# Varying a nanobody against YhcG

The target is YhcG, a putative ABC transporter ATP-binding protein from Marinococcus. All structures and outcomes here are computed predictions about the interface, and none rests on an experiment.

Target sequence: MITFDGVTKKFLNHTALENVTIEIPAKGVTGVVGENGSGKSTLLKLAGGLLRPDKGEVTYKGAPVSRKDSSRIAYLSENDHIYAFFRIDELINYQASQFPDFNKQRAYDMLDFMNLDPAQRIKTLSKGNRGRVKIVVTLAREAELLLLDEPLSGLDPIVRRSIIQSLVSFVDVEAQGVLISTHEVSEMDPLLDRVLVLRQQHVLDMEDSEAIREQFGVDTAGWMEHIYARERNVY

Starting nanobody: QLQLVESGGGLVQAGGSMRLSCAASRNISYWEVGWHRQAPGKQRELVAKILLFFPDYADSVKGRFTISRDNTKNTVYLQMNSLKVEDTAVYYCAAFRLARGLLYWGQGTQVTVSS

In silico complex, binder last:
């Protein structure tokens, strides 16, 4: 369980999250959905202990999160750069040296799954294949919690499919938790166990994907429209 | 423990159609589910598999067979059209969870295509 209790996070010129109180299951796949600028990346970084809240507290399994949790939490940033001079196999060796929980065999199994040549240099990769390599080195971590910030953004449909298939194939949702941020939920919807809606620095709602279909009779996009309409009518 | 129960096999004439079902005892939404077959005197071979809603087919069945799933029923289907005598085999459902190294098989169902 990842718990936000009255969490506010501010940066120099803006509030990124305001008064967030929510409990996010630490297992299964949670979609963090909202427009760009709604606070998705900040929420993920707070959950990973990469940021401290200005107010409130973030806890993981009952203990305050900190940068020390990097041994249990893997984070993929939307803007992460990978070393262009490495071959893919050299990057894998480097990652294995930095993270004791890095599983090299899993990394190579994922490369085969995605049809990537480990001897190829990263500087020669397409944007799509760079995205695949970022997923490989992130998911090769045997982390308790995986935090994926816009992992599909700017990628073509074939690459997005391969990344989604890798997530489903290599993530053990009974032992691992996944938080995936996106500004478009439809691509991710089949993958999600639950949806957390962010808007304008606030958590609006969180609901199980099965409950959305059964209780509300709509897909996740339709449910989000109902949530947005509800919030307008509160005024 | 996951249990898989195949149904829908039997006898059919060449050129005919048949639908196989594989019902799982619990949620398999994240599992790769596949149909394999073993003809007399041959090795078991993959026919079709599906991960989420992304199918993949053996070359020998492309365009004739369609794999699909209904996660509300924990069931995977194999629609077999334009059947050939060479399609005669025992068909097995398999569910694979790569992240856990778990693999479960059904008991198999006989498909016989007569000329």
């Amino acid at each position: 369980m990842i718990t936000f209790d009255g969490v506010t996070k501010k940066f120099l010129n803006h509030t990124a999250l305001e008064n967030v109180t929510i409990e996010i299951p630490a297992k299964g796949v949670t979609g963090v959905v909202g427009e760009n600028g709604s606070g998705k990346s900040t929420l993920l970084k707070l959950a990973g202990g990469l940021l401290r809240p200005d107010k409130g507290e973030v806890t993981y399994k009952g203990a305050p999160v900190s940068r020390k949790d990097s041994s249990r939490i893997a984070y993929l940033s939307e803007n992460d750069h990978i070393y262009a001079f490495f071959r893919i196999d050299e990057l894998i060796n480097y990652q294995a040296s930095q993270f004791p929980d890095f599983n090299k065999q899993r990394a190579y199994d994922m490369l085969d799954f995605m049809n990537l040549d480990p001897a190829q240099r990263i500087k020669t990769l397409s944007k799509g294949n760079r995205g695949r390599v970022k997923i490989v080195v992130t998911l090769a971590r045997e982390a308790e919690l995986l935090l994926l910030d816009e992992p599909l953004s700017g990628l073509d449909p074939i690459v997005r499919r391969s990344i989604i298939q890798s997530l489903v194939s290599f993530v053990d949702v009974e032992a691992q938790g996944v938080l995936i941020s996106t500004h478009e939920v439809s691509e991710m919807d089949p993958l999600l166990d639950r949806v957390l809606v962010l808007r304008q620095q606030h958590v609006l709602d969180m609901e199980d994907s099965e409950a959305i279909r059964e209780q509300f009779g709509v897909d996740t996009a339709g449910w989000m429209e109902h949530i947005y309409a509800r919030e307008r009518n509160v005024y | 423990q996951l249990q898989l129960v195949e149904s829908g096999g039997g006898l059919v004439q060449a050129g005919g159609s048949m639908r196989l079902s594989c019902a799982a005892s619990r949620n398999i939404s994240y599992w790769e589910v596949g149909w394999h077959r073993q003809a007399p005197g041959k090795q078991r071979e993959l026919v079709a598999k599906i991960l989420l809603f992304f199918p993949d087919y053996a070359d020998s069945v492309k365009g004739r067979f369609t794999i699909s799933r209904d996660n509300t029923k924990n069931t995977v289907y194999l629609q077999m059209n334009s059947l050939k005598v060479e399609d005669t085999a025992v068909y097995y459902c398999a569910a694979f969870r790569l992240a856990r190294g778990l693999l479960y098989w059904g008991q198999g169902t006989q498909v016989t295509v007569s000329s």

The site on YhcG combines helical residues, including R161, Q165, V168, S169, F170, P190 and L191, with loops bearing V171, V173 and the acidic D172, E174 and D193. The starting nanobody meets it with Y30 in CDR1, residues 51–54 in CDR2 and residues 97–100 in CDR3. Each trial edits the best design so far, called the parent.

## 1. S29R

The S29R variant's predicted affinity rises above the parent's. In CDR1, S29 has no stable contact with YhcG. Arginine reaches much farther, forming a salt bridge with target D193 and hydrogen bonds to the backbone of P190 and L192. These links apparently outweigh the nearby positive charge of target R213. Elsewhere, binder R26 gains a salt bridge with target E174, while binder Y30 stops packing against D193. S29R is carried forward.

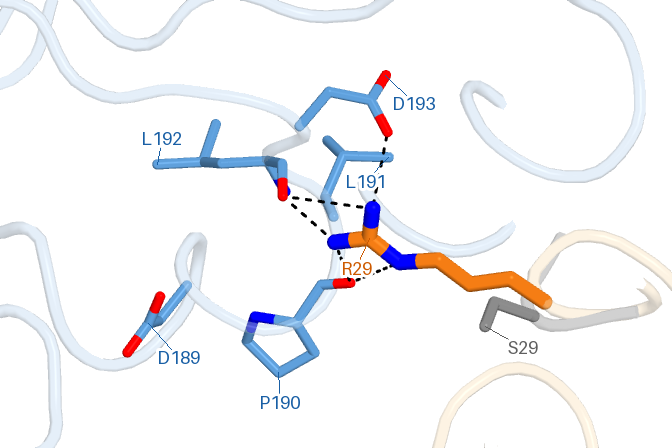
S29R beside target residues D189 through D193, with the old side chain gray, the new one orange and the target blue. Dashes in these pictures mark polar contacts in a single prediction; the description keeps to bonds found in a majority of the models.

## 2. F53Y+F54Q

F53Y+F54Q is predicted to impair binding severely. In the parent's CDR2, F53 rests on target P190, and F54 lies against target R161 and Q165. The variant cannot be placed reliably. Both edits add polarity where nonpolar packing may be needed, but their effects cannot be separated. The parent stays.

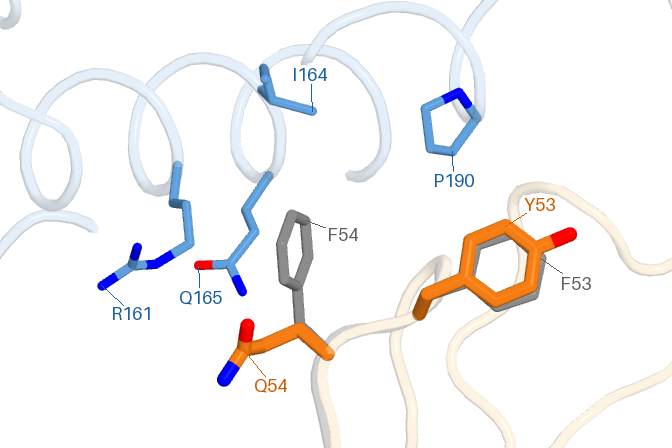
F53Y+F54Q with target R161, I164, Q165 and P190.

## 3. Y30N+A99K

In the Y30N+A99K variant, modelled recognition of the target is far poorer than in the parent. Binder Y30 covers target V168 and V173 and hydrogen-bonds to D193 and the L191 backbone. Binder A99 sits against target F170 and D172, pairing its backbone with that of S169. No dependable pose emerges for the variant. Asparagine may offer too little nonpolar surface, or lysine may crowd a snug position. Neither edit is kept.

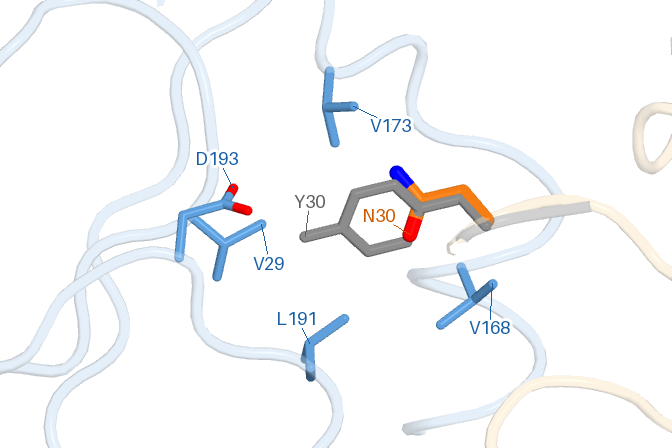
Y30N laid onto the parent's pose, with target V29, V168, V173, L191 and D193.

## 4. R100H

For R100H, the prediction is a regression from the parent. In CDR3, R100 lies against target D172 and E174 and forms salt bridges with both. Histidine makes only a hydrogen bond to D172, and binder A99 loses its packing on target F170. A shorter, mostly neutral side chain probably serves this acidic loop less well, so R100 remains.

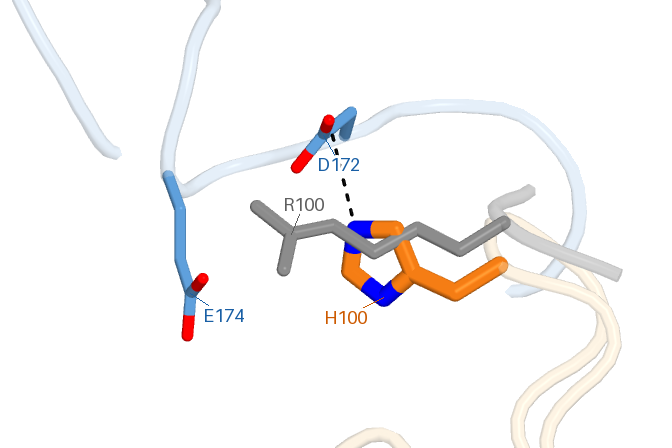
R100H with target D172 and E174.

## 5. R97D+L98I

The R97D+L98I variant's computed affinity sinks far below the parent's. In CDR3, R97 hydrogen-bonds to the backbone of target V168 and V171, while L98 touches target F113, S169 and F170. The variant's placement is uncertain. Aspartate cannot donate arginine's hydrogen bonds and brings negative charge near an acidic loop, although isoleucine's different branching could also contribute. Both edits are dropped.

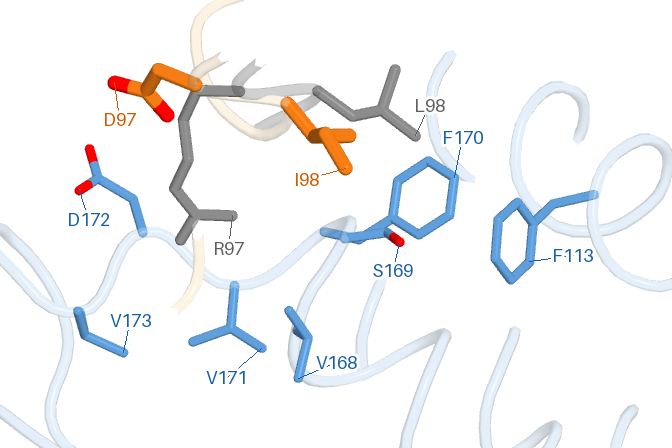
R97D+L98I with target F113 and V168 through V173.

## 6. R97Q+R100E

R97Q+R100E is expected to weaken binding sharply. The parent's arginines engage the backbone of target V168 and V171 and the carboxylates of D172 and E174. Without them, no convincing complex is found. Glutamine shortens the reach at 97, and glutamate at 100 would face like charges, so either could be responsible. The parent is retained.

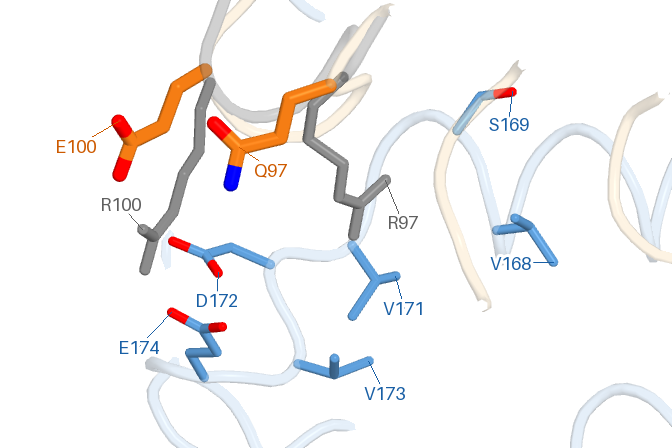
R97Q+R100E laid onto the parent's pose, with target V168, S169 and V171 through E174.

## 7. R100N

With R100N, predicted recognition of YhcG is much poorer than the parent's. The edit removes the charge that pairs with target D172 and E174, and the variant has no trustworthy pose. Together with R100H, this suggests that hydrogen-bonding ability alone cannot replace arginine's length and charge. R100 stays.

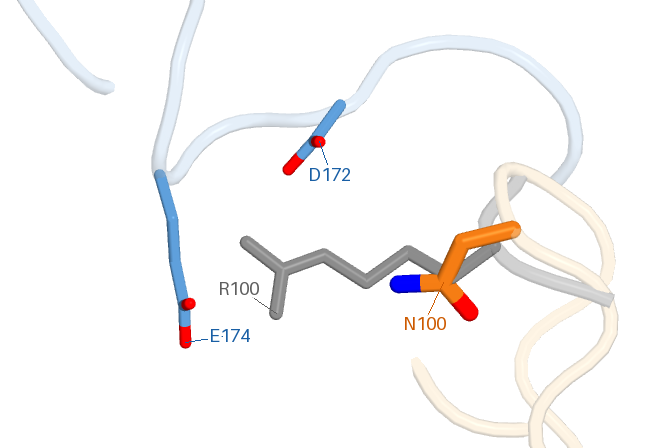
R100N with target D172 and E174.

## 8. R29N

R29N registers as a large predicted step back from the parent. Binder R29 links to target D193 and the backbone of P190 and L192, whereas the variant's contacts cannot be assigned with confidence. Like the original serine, asparagine is short and neutral, which again points to reach and charge as the useful properties. R29 is kept.

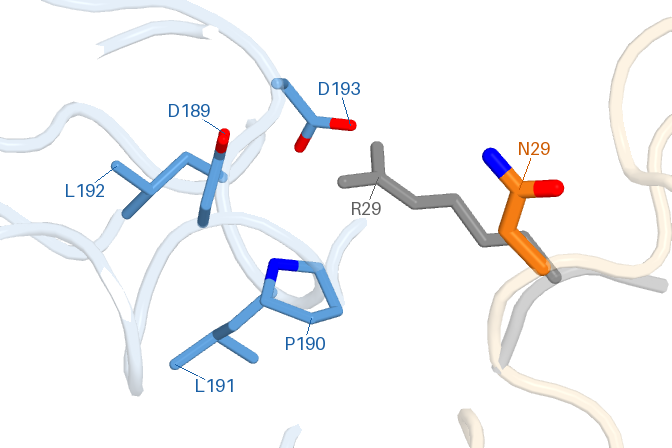
R29N with target D189 through D193.

## 9. P55L

The P55L variant's expected affinity stays about level with the parent's. In CDR2, P55 only grazes target R161, and leucine finds no lasting partner. Nearby, binder L52 gains contact with target L191 and binder F53 with target R161 and I164, while binder L51 loses target Q165. This reshuffling brings no evident net benefit, and the parent keeps P55.

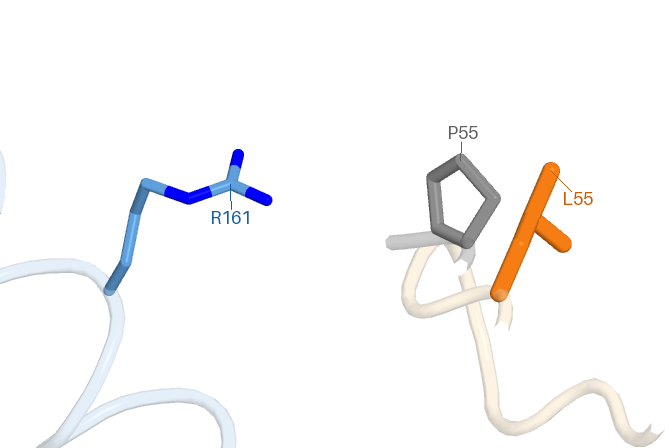
P55L with target R161.

## 10. L51W

L51W is predicted to damage binding badly. In CDR2, L51 fits against Q165 and V168 on a target helix. With tryptophan, the nanobody has no well-defined position on the target. The bulky ring plausibly exceeds the available room, and the edit is discarded.

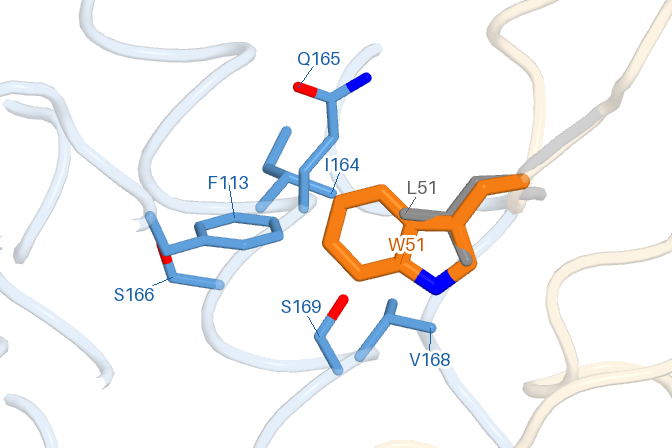
L51W laid onto the parent's pose, with target F113, I164, Q165, S166, V168 and S169.

## 11. F53I

In the F53I variant, computed recognition of the target improves over the parent's. Both side chains at this CDR2 position rest on target P190, so the contacts do not explain the gain. A compact aliphatic group may simply fit the proline ring better. F53I joins the parent.

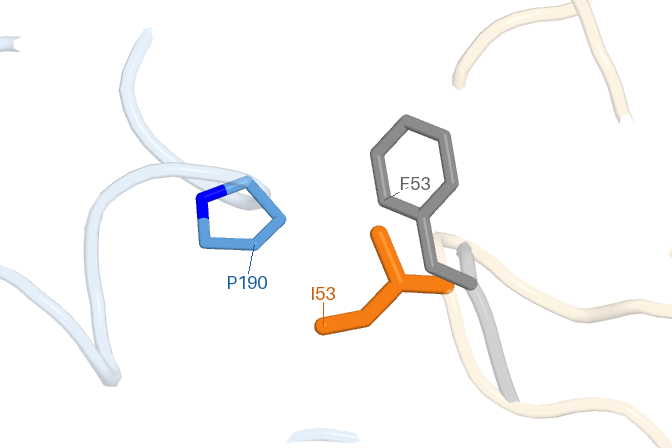
F53I with target P190.

## 12. Y30L+L98R

For Y30L+L98R, the prediction is an improvement on the parent. Binder L30 still touches target V168 but gives up tyrosine's contact with V173 and its hydrogen bonds to L191 and D193. Binder R29 also loses its bond to the target L192 backbone. In CDR3, R98 keeps leucine's contacts with target S169 and F170 and adds F113, which L98 touches only in some models.

Arginine's long chain and flat, charged tip may suit these aromatic residues, but neither edit is tested alone, so the credit belongs to the pair. Both are carried forward.

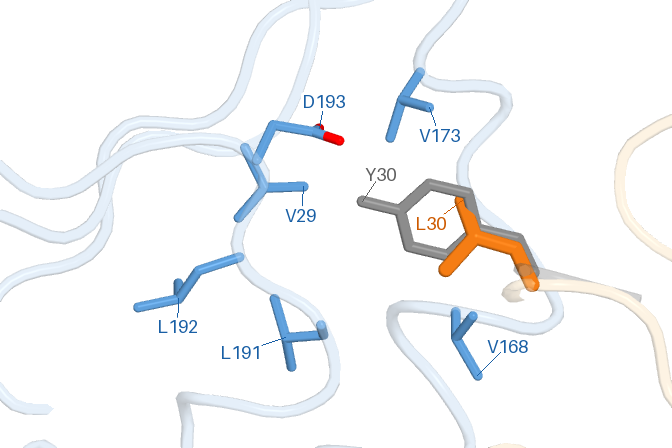
Y30L with target V29, V168, V173 and L191 through D193.

## 13. R98V

The R98V variant's modelled affinity falls far below the parent's. Valine retains contact with target S169 but loses F113 and F170, probably because it is too short to reach their rings. R98 remains.

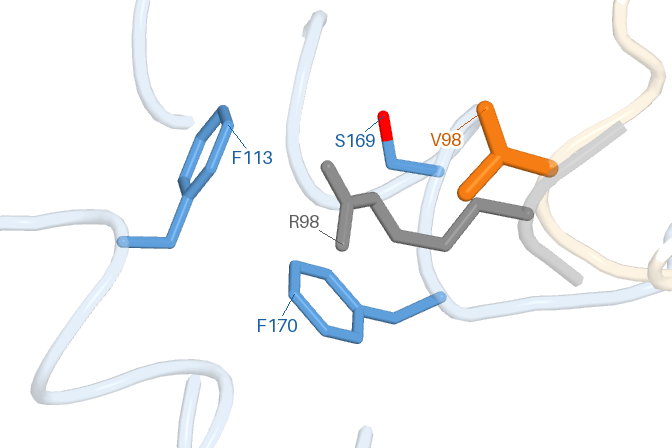
R98V with target F113, S169 and F170.

## 14. R98H+R100Y

R98H+R100Y is expected to impair binding greatly. Binder H98 touches only target S169. Binder Y100 packs against and hydrogen-bonds to target D172, but the salt bridges are gone. Between them, A99 loses its packing on target F170, V171 and D172. New contacts from binder L30 to target V173 and from binder F54 to target I164 apparently cannot offset the loosened CDR3. The parent stands.

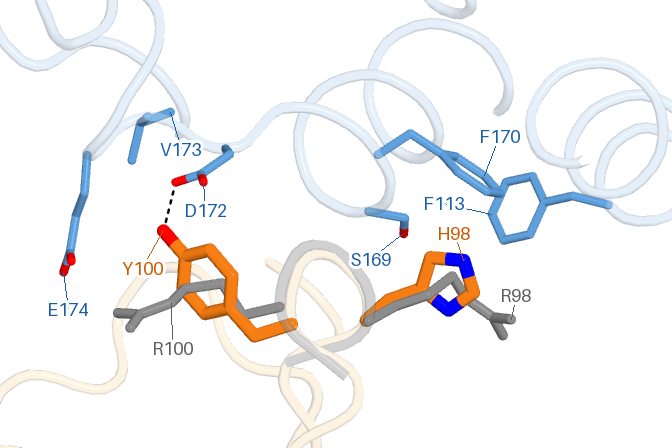
R98H+R100Y with target F113, S169, F170 and D172 through E174.

## The resulting design

The best design carries S29R+Y30L+F53I+L98R. Its interface is modelled with confidence, and its predicted binding is far better than the starting nanobody's.

Final nanobody: QLQLVESGGGLVQAGGSMRLSCAASRNIRLWEVGWHRQAPGKQRELVAKILLIFPDYADSVKGRFTISRDNTKNTVYLQMNSLKVEDTAVYYCAAFRRARGLLYWGQGTQVTVSS

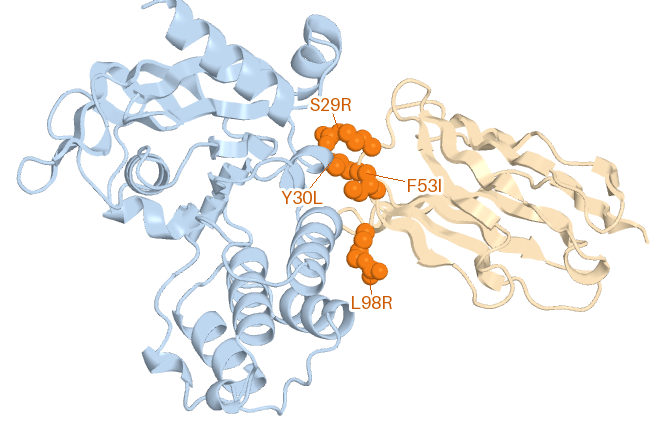
The whole final complex, with the target pale blue, the binder pale orange and side chains that differ from the start as orange spheres.

## What YhcG wants from a binder

The predictions favor long, positive side chains facing the acidic loops: binder R29 for target D193, and binder R100 for target D172 and E174. They also favor binder R98 reaching target F113 and F170. Binder R97 and the small A99 hold the target's backbone, though the evidence for keeping them comes only from paired edits.

Against the helices, the favored side chains are nonpolar. Binder L30, L51 and L52 gather around target V168, binder I53 sits on target P190, and binder F54 lies along target R161 and Q165. Position 55 appears to contribute little.

The predictions argue against shorter, neutral replacements for arginine at binder positions 29, 98 and 100, and against tryptophan's bulk at 51. Paired edits suggest, less firmly, avoiding acidic residues at 97 and 100 and added polarity at 53 and 54.